Side-chain changes in a minibinder against an actinomycete ASCH domain

The target is an ASCH domain-containing protein from Actinomycetes, and the sequence used may be a single domain of it. The site spans its N-terminal segment, a loop rich in acidic residues and prolines, and neighbouring strands and helices. All structures and binding effects described here are computed predictions, and none was measured.

Target sequence: MDDRARSPEPHVVDAFWADARVRSGLAGEEIYQGRSSAAALCPPAWAFGDSRRMADELCRLVLDGTKTATAGAWWEFGDEPLPDAGELSIVCDGDGRPRALLRLTRVRRVRFDEVDAEHARAEGEGDRSLESWRRDHQAFFERIDDGEHPFRPDMEVVLQEFEVLARA

Starting design, a 70-residue minibinder: RDDDDLDDYDIVGDPPRRYHRGDRPMLKFYLRRKDGHHDDDDDDDFREIYLYFDLDDGDYEIVERKRRRR

Backbone model:
């Protein structure tokens, strides 16, 4: 029960966002570009993985610059359009504390067996090899699947690359 | 149920994009629970919350997802 990442409190996320938008330069760009106030809404917050420990570890890899990409299974996206490059989000650690403001730079849907070594390295996990990536992600997708989506090497995954605009 | 009441949520993130669910035109919003709108038995399980709005008939649905990424 204590193994799951905690949800952040909204006021904590709002405080992080207020500071991050200034430090990243986004507040100035919004005024200069004439964007509506609706475009300045606080980004959605989220955490990596399926456990508190994974949320902490992968967040740490983002903060130290090792991890610049993430992958999710196609079924997590349903029939929705994929996120667009440029979309902002806030990643939290396992205690629900906002740690980084991220901006998507590239989003792709590819087959699991078509993921390449460059992406595996960008995800920054383990020894950063494609072989470790395949082993660990198959195990992860099998663990989160609830029996509805048996793993297949040709299943689609959603790859998201990102940059850090501000750190807590 | 009170958890499904729109007054319990804030809209967050970028303006919604239009898409199609089959032939039905839809909007997707990201939501966040407002401060103080929770049970005292709070679930620590981190969930992403979406609102799916059907542009043809005005129906909507609020969905909580474990969108797990590594």

Each variant is built on the best design so far and compared with it. Changed residues belong to the binder, and the partners they contact belong to the target.

1. Arg17Lys and Lys66Arg exchange one basic residue for another. Arg17, on the second strand, rests on Pro81, hydrogen-bonds to the Leu82 backbone and forms a salt bridge with Asp84; Lys66, in the C-terminal tail, lies near the like-charged Arg4. The variant scores level with the starting design, which is retained. Lys17 keeps those contacts and adds Glu87, while Arg66 remains beside Arg4, so the chemistry hardly shifts.

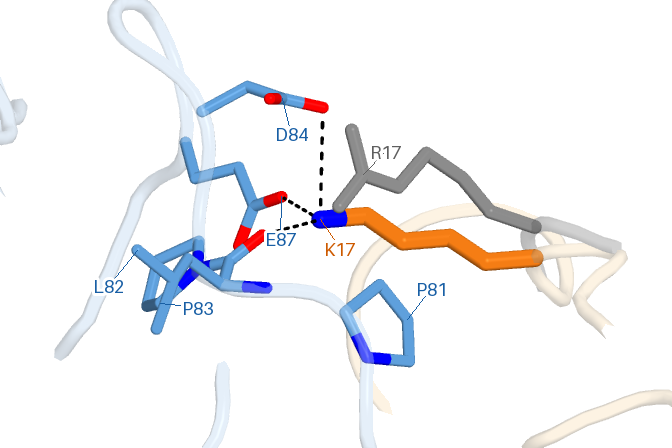
Arg17Lys near Pro81, Asp84 and Glu87, with the old side chain gray, the new one orange and the target's residues blue. These views use one predicted model apiece and draw its polar contacts as dashes; the text goes by what most predictions agree on, which may be fewer bonds.

2. Arg17Lys is paired with Tyr19Phe, on the same strand, where Tyr19 lies against Glu80 and Pro81. The score is essentially unchanged, and neither change is kept. Lys17 behaves as before, and Phe19 touches only Pro81. The tyrosine hydroxyl appears dispensable in this setting.

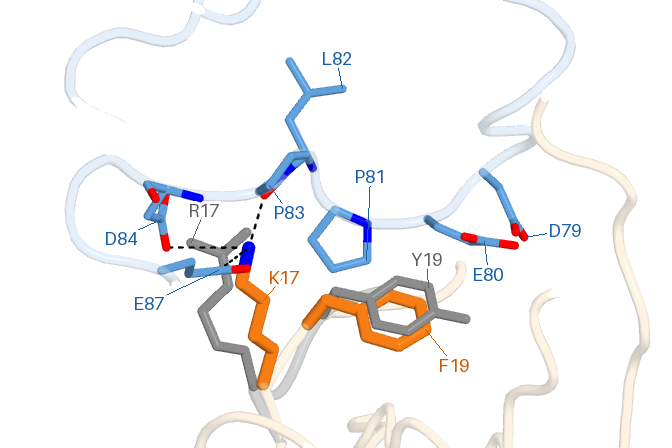
Arg17Lys and Tyr19Phe beside the target's Asp79 to Asp84 and Glu87.

3. Arg32Asn shortens a third-strand residue that leans on Pro10 and pairs with Asp14. This variant scores far below the starting design. Asn32 has no stable partner, and the binder's Val12 loses Pro44. Asparagine probably lacks both the reach and the charge to engage this target helix.

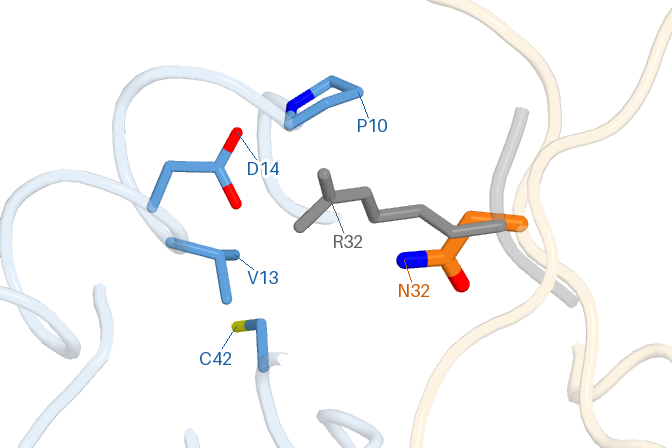
Arg32Asn with the target's Pro10, Val13, Asp14 and Cys42.

4. Gly13Leu and Asp44Glu alter two loops. Gly13 makes a backbone hydrogen bond with Cys42, whereas Asp44 only grazes Ala5, Arg6 and Ser7. The pair scores below the starting design. Glu44 gains a backbone bond to Ser7, but Leu13 loses Cys42 and merely brushes Leu41. That lost bond is a plausible cause, although the changes are not separated here.

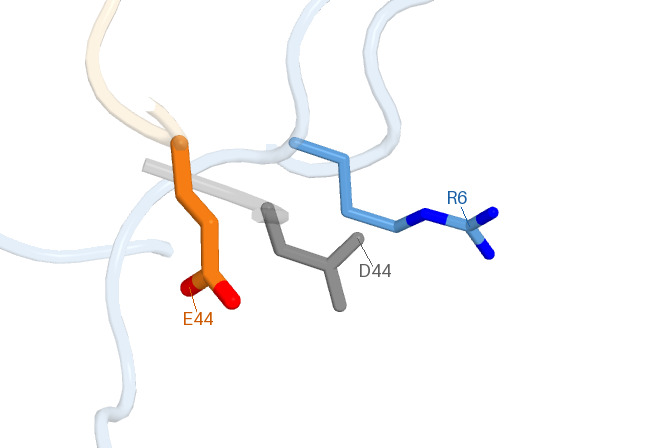
Asp44Glu beside the target's Arg6.

5. Asp35Glu lengthens a loop residue that touches Pro10 and bonds to the His11 backbone. Arg68His replaces a tail residue that contacts Asp50, Phe140 and Ile144 and forms a salt bridge with Glu76. Scoring above the starting design, this variant becomes the best design so far. Glu35 adds packing and a further hydrogen bond with His11, despite approaching the acidic Glu9. His68 keeps its predecessor's packing partners and now rests on Glu76, with a hydrogen bond replacing the salt bridge. A closer fit at either position could explain the gain.

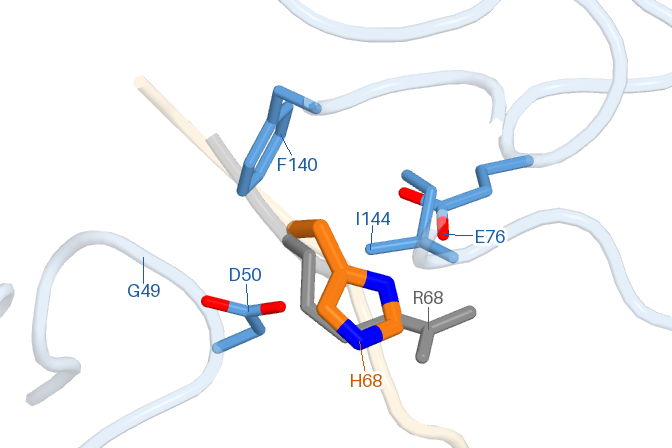
Arg68His among the target's Asp50, Glu76, Phe140 and Ile144.

6. Gly13Tyr places a ring at the residue bonded to Cys42, and Arg69Val shortens a tail residue that lies on Trp46 and pairs its backbone with Gly49. The result falls far below the best design so far. Val69 keeps both contacts and adds Phe48, Ala71 and Gly72, while Tyr13 touches Pro44 but gives up Cys42. Suspicion again falls on replacing the glycine, though valine may contribute.

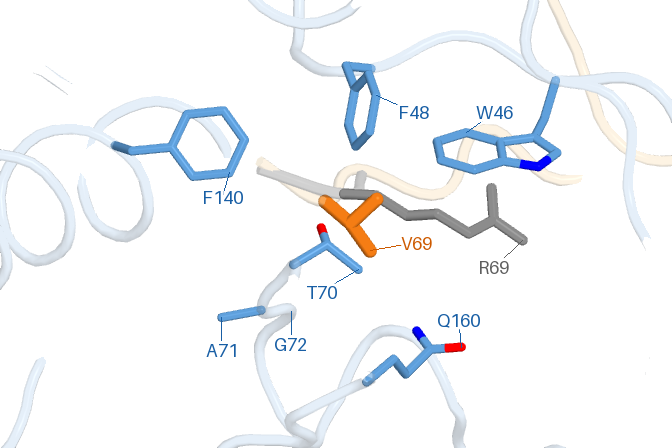
Arg69Val with the target's Trp46, Phe48, Ala71 and Gly72.

7. Asp45Ala removes the charge from a loop residue that packs against Arg4 and forms a salt bridge with it. The score holds about steady, and the change is not adopted. Ala45 still touches Arg4 and bonds through its backbone to Ser7. The binder's Asp43 takes over the salt bridge, which may offset the loss.

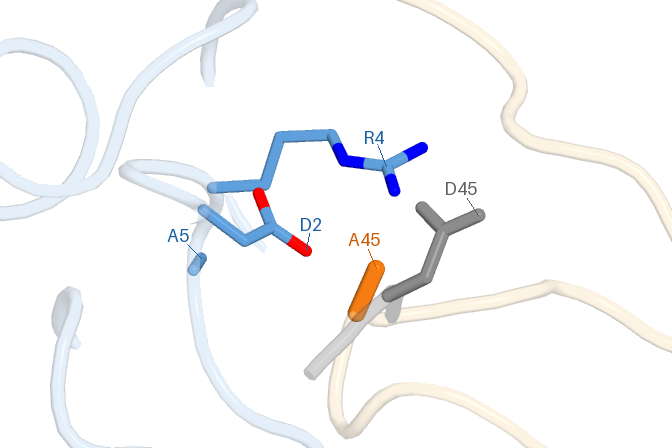
Asp45Ala near the target's Asp2, Arg4 and Ala5.

8. Asp44Glu is tested alone; in the current design, Asp44 pairs with Arg6 and sits near the like-charged Asp2. The variant scores on a par with the best design so far and is set aside. Glu44 only skims the target's N-terminus. This tolerance points to Gly13Leu as the likelier source of the decline in variant 4.

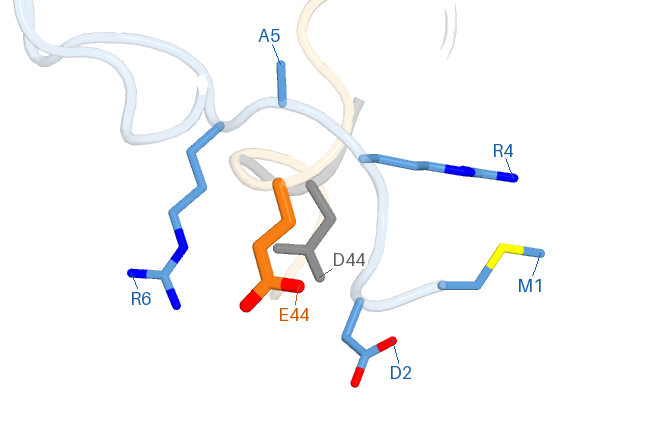
Asp44Glu alongside the target's Met1, Asp2, Arg4, Ala5 and Arg6.

9. Arg69Phe puts an aromatic ring in the tail, where arginine contacts Trp46 and the Gly49 backbone. It scores above the best design so far and is carried forward. Phe69 preserves both contacts and also lies against Gly72, Glu76 and Phe77. A pocket lined by tryptophan and phenylalanine probably suits a flat, nonpolar ring better than a flexible, charged chain.

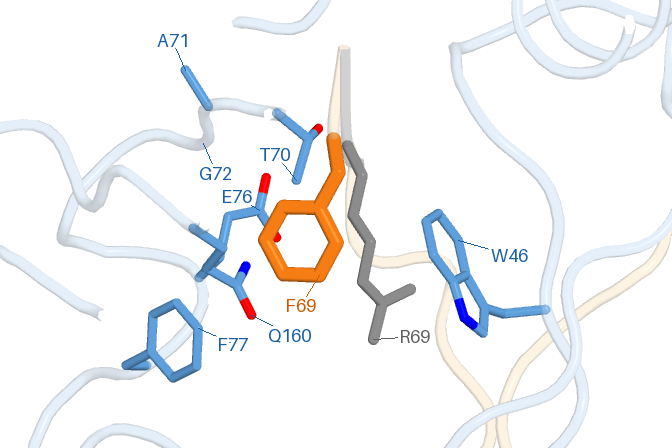
Arg69Phe among the target's Trp46, Gly72, Glu76 and Phe77.

10. Glu35Ile replaces the residue that packs on Pro10 and His11 and hydrogen-bonds to the latter, while Asp45His changes the one resting on Arg4. Together they score below the best design so far. His45 gains hydrogen bonds to Arg4 and Ser7, but Ile35 retains only Pro10. Losing His11 is the likelier cost, since an isoleucine side chain cannot hydrogen-bond, but neither change is isolated.

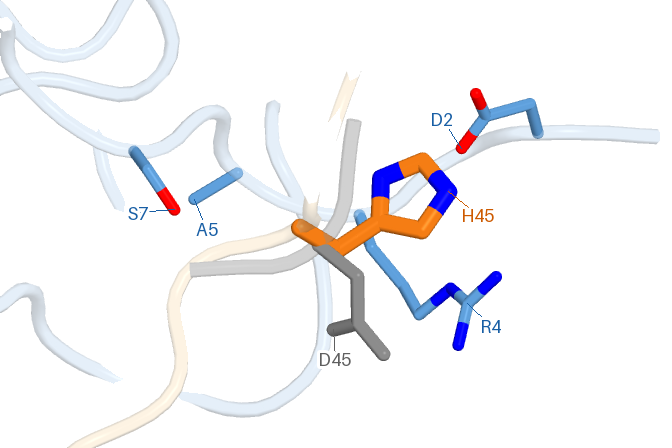
Asp45His near the target's Arg4, Ala5 and Ser7.

11. Gly13Trp alone introduces the largest side chain at the backbone contact with Cys42. The score drops far below that of the best design so far. Trp13 loses that bond and scarcely meets Leu41 and Pro44; the binder's Glu35, Asp43 and Phe46 also lose hydrogen bonds to the target's main chain. Glycine seems to allow a close approach, or a loop conformation, that bulkier residues prevent.

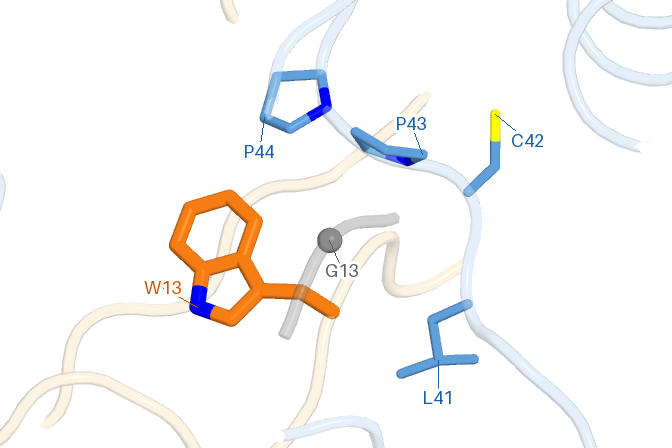
Gly13Trp beside the target's Leu41, Cys42, Pro43 and Pro44.

12. Lys66Ile and Phe69Gln both lie in the tail. Lys66 now bonds to the Ala47 backbone, and Phe69 packs against Trp46, Gly72, Glu76 and Phe77. This combination scores below the best design so far. Ile66 trades Ala47 for contact with Arg4, and Gln69 gains hydrogen bonds to Thr70 and Gln160 but loses the ring's packing. Polar bonds may be a poor substitute in this pocket, although Ile66 could share responsibility.

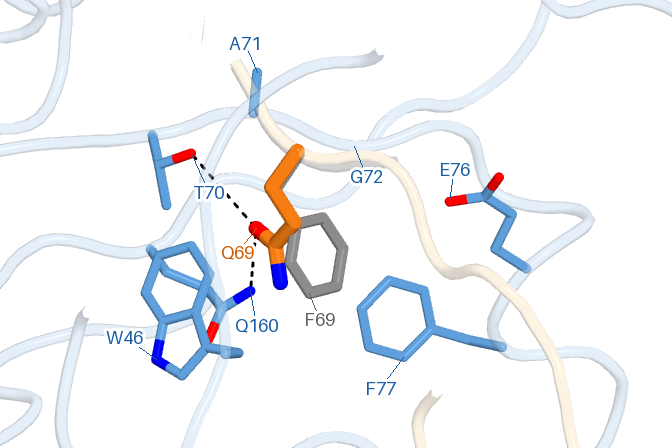
Phe69Gln with the target's Trp46, Thr70, Phe77 and Gln160.

13. Lys28Phe replaces a third-strand residue that lies along Glu80 and forms a salt bridge with it; Asp45Ala returns at the Arg4 contact. The variant scores above the best design so far, and both changes are kept. Phe28 packs on Glu80 without the charge pair, and Ala45 again contacts Arg4 and Ser7. Nearby, the binder's Tyr19 gains a hydrogen bond to Asp79, and its Arg17 gains Pro83 but releases Asp84. Because Asp45Ala made little difference earlier, Phe28 is the likelier contributor, perhaps by settling these strands against the acidic loop.

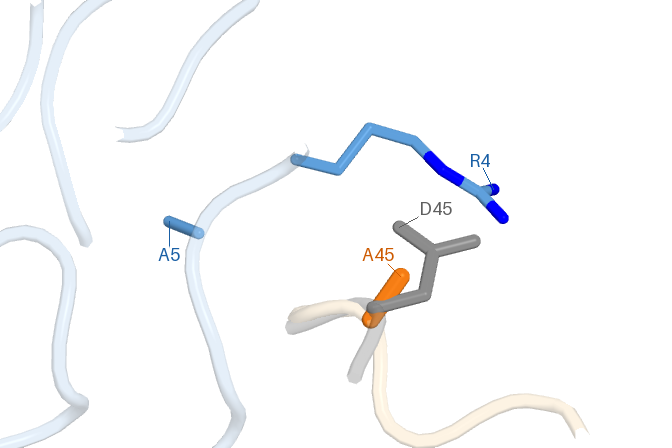
Asp45Ala next to the target's Arg4 and Ala5.

14. Arg32Leu makes the residue that contacts Pro10 and Asp14 nonpolar. Its score is below that of the best design so far. Leu32 still touches Pro10 but cannot pair with Asp14. Taken with the larger fall for asparagine, which loses both partners, this suggests that packing and charge each matter.

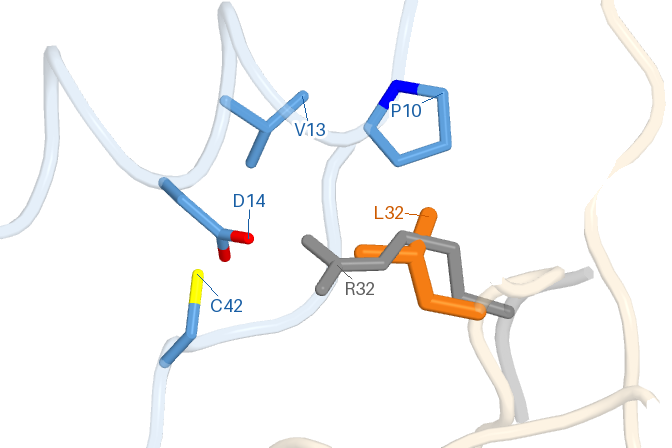
Arg32Leu with the target's Pro10, Val13 and Asp14.

15. Arg21Tyr changes a second-strand residue that forms a salt bridge with Asp79. The variant comes in below the best design so far. Tyr21 only rests against Asp79, and the binder's Tyr19 loses its hold on the same residue. This carboxylate apparently favors a positive partner.

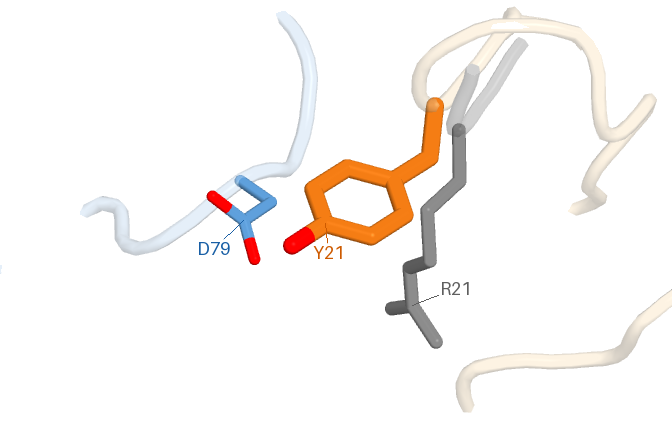
Arg21Tyr beside the target's Asp79.

16. Val12Ile enlarges the loop residue touching Pro44, and Arg21Tyr again replaces the partner of Asp79. The pair scores below the best design so far. Ile12 keeps Pro44, while the salt bridge and the binder's Tyr19 hydrogen bond to Asp79 both disappear. Tyr21 could account for the decline by itself, and Ile12 offers no evident rescue.

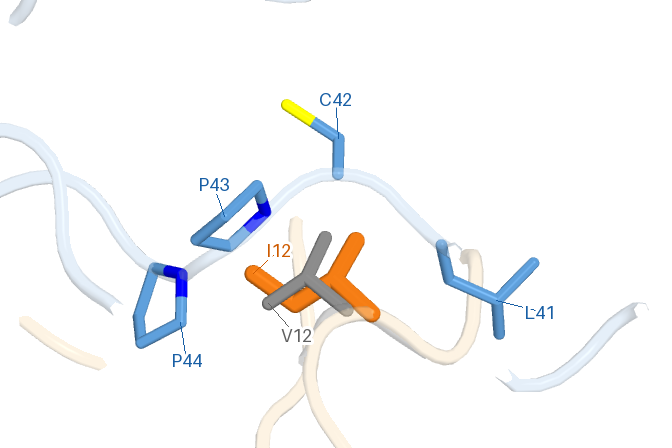
Val12Ile near the target's Leu41, Cys42, Pro43 and Pro44.

17. His68Ile replaces the tail residue that packs among Asp50, Glu76, Phe140 and Ile144 and hydrogen-bonds to Glu76. It scores far below the best design so far. Ile68 keeps most of the packing and its backbone bond, but loses the side-chain contact with Glu76; the binder's Lys66 also releases Ala47. Histidine and arginine can both donate a hydrogen bond to this glutamate, an ability the position seems to need.

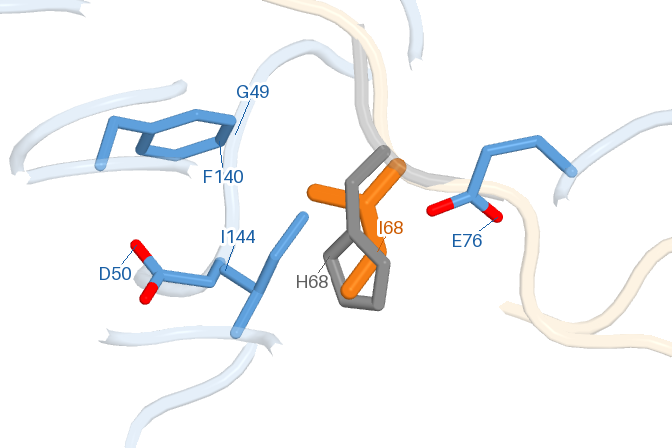
His68Ile among the target's Gly49, Asp50, Glu76, Phe140 and Ile144.

18. Gly13Met changes the Cys42 contact, and Arg70Trp changes the final residue, which nestles among Met54, Leu58, His137 and Phe140, pairs with Glu125 and bonds to the Asp136 backbone. The variant scores below the best design so far. Met13 loses the Cys42 bond. Trp70 preserves the packing, but exchanges the salt bridge for a hydrogen bond and loses the bond to Asp136. Given the other results at position 13, the effect of tryptophan itself remains uncertain.

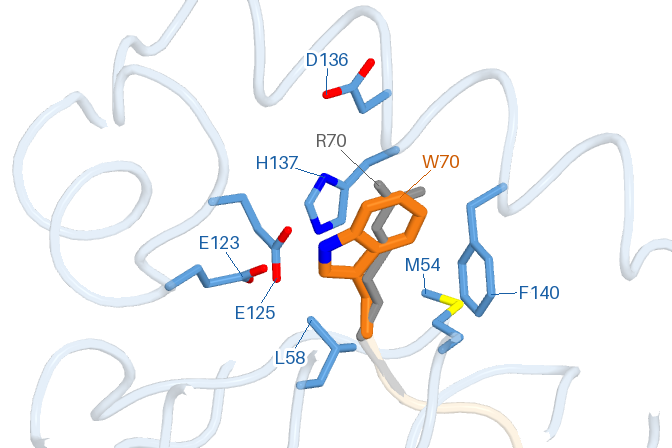
Arg70Trp with the target's Met54, Leu58, Glu125, Asp136, His137 and Phe140.

19. Arg17Lys is made alone, with Arg17 now lying along Pro81, Leu82 and Pro83 and pairing with Glu87. The score matches the best design so far closely, and arginine stays. Lys17 packs less extensively but pairs with both Asp84 and Glu87, so either basic residue appears adequate.

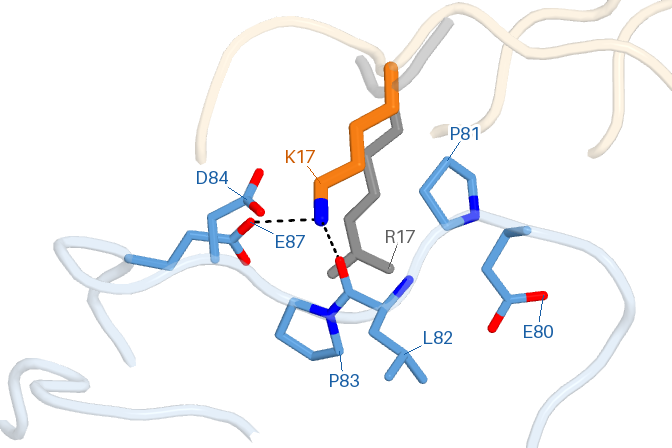
Arg17Lys beside the target's Pro81, Leu82, Pro83, Asp84 and Glu87.

The best design overall is variant 13, which carries Lys28Phe, Asp35Glu, Asp45Ala, Arg68His and Arg69Phe. It scores far above the starting design, and its interface is predicted with confidence.

Final design: RDDDDLDDYDIVGDPPRRYHRGDRPMLFFYLRRKEGHHDDDDDDAFREIYLYFDLDDGDYEIVERKRHFR

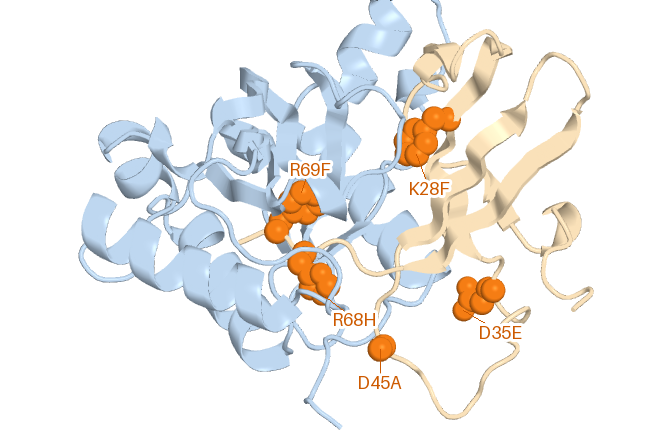
The final complex, with the target pale blue, the binder pale orange and the side chains that differ from the start as orange spheres.

The predictions favor a binder whose tail combines packing with specific polar contacts: a hydrogen-bond donor such as histidine at position 68 for the target's Glu76, and phenylalanine at 69 between Trp46 and Phe77. The binder's Arg70 and Phe46 also make extensive modelled contacts, but the former was never changed alone and the latter never changed at all.

Along the target's acidic loop, the predictions favor arginine at binder position 21 for Asp79, either arginine or lysine at 17, and probably phenylalanine at 28 against Glu80. At its N-terminal helix, they favor arginine at 32 for Pro10 and Asp14 and, less certainly, glutamate at 35 for His11. Positions 44 and 45 tolerate modest changes. Predicted binding suffers most from bulk in place of the binder's Gly13, which should stay free to meet the Cys42 backbone, and from side chains at 32 or 68 that cannot engage their acidic partners.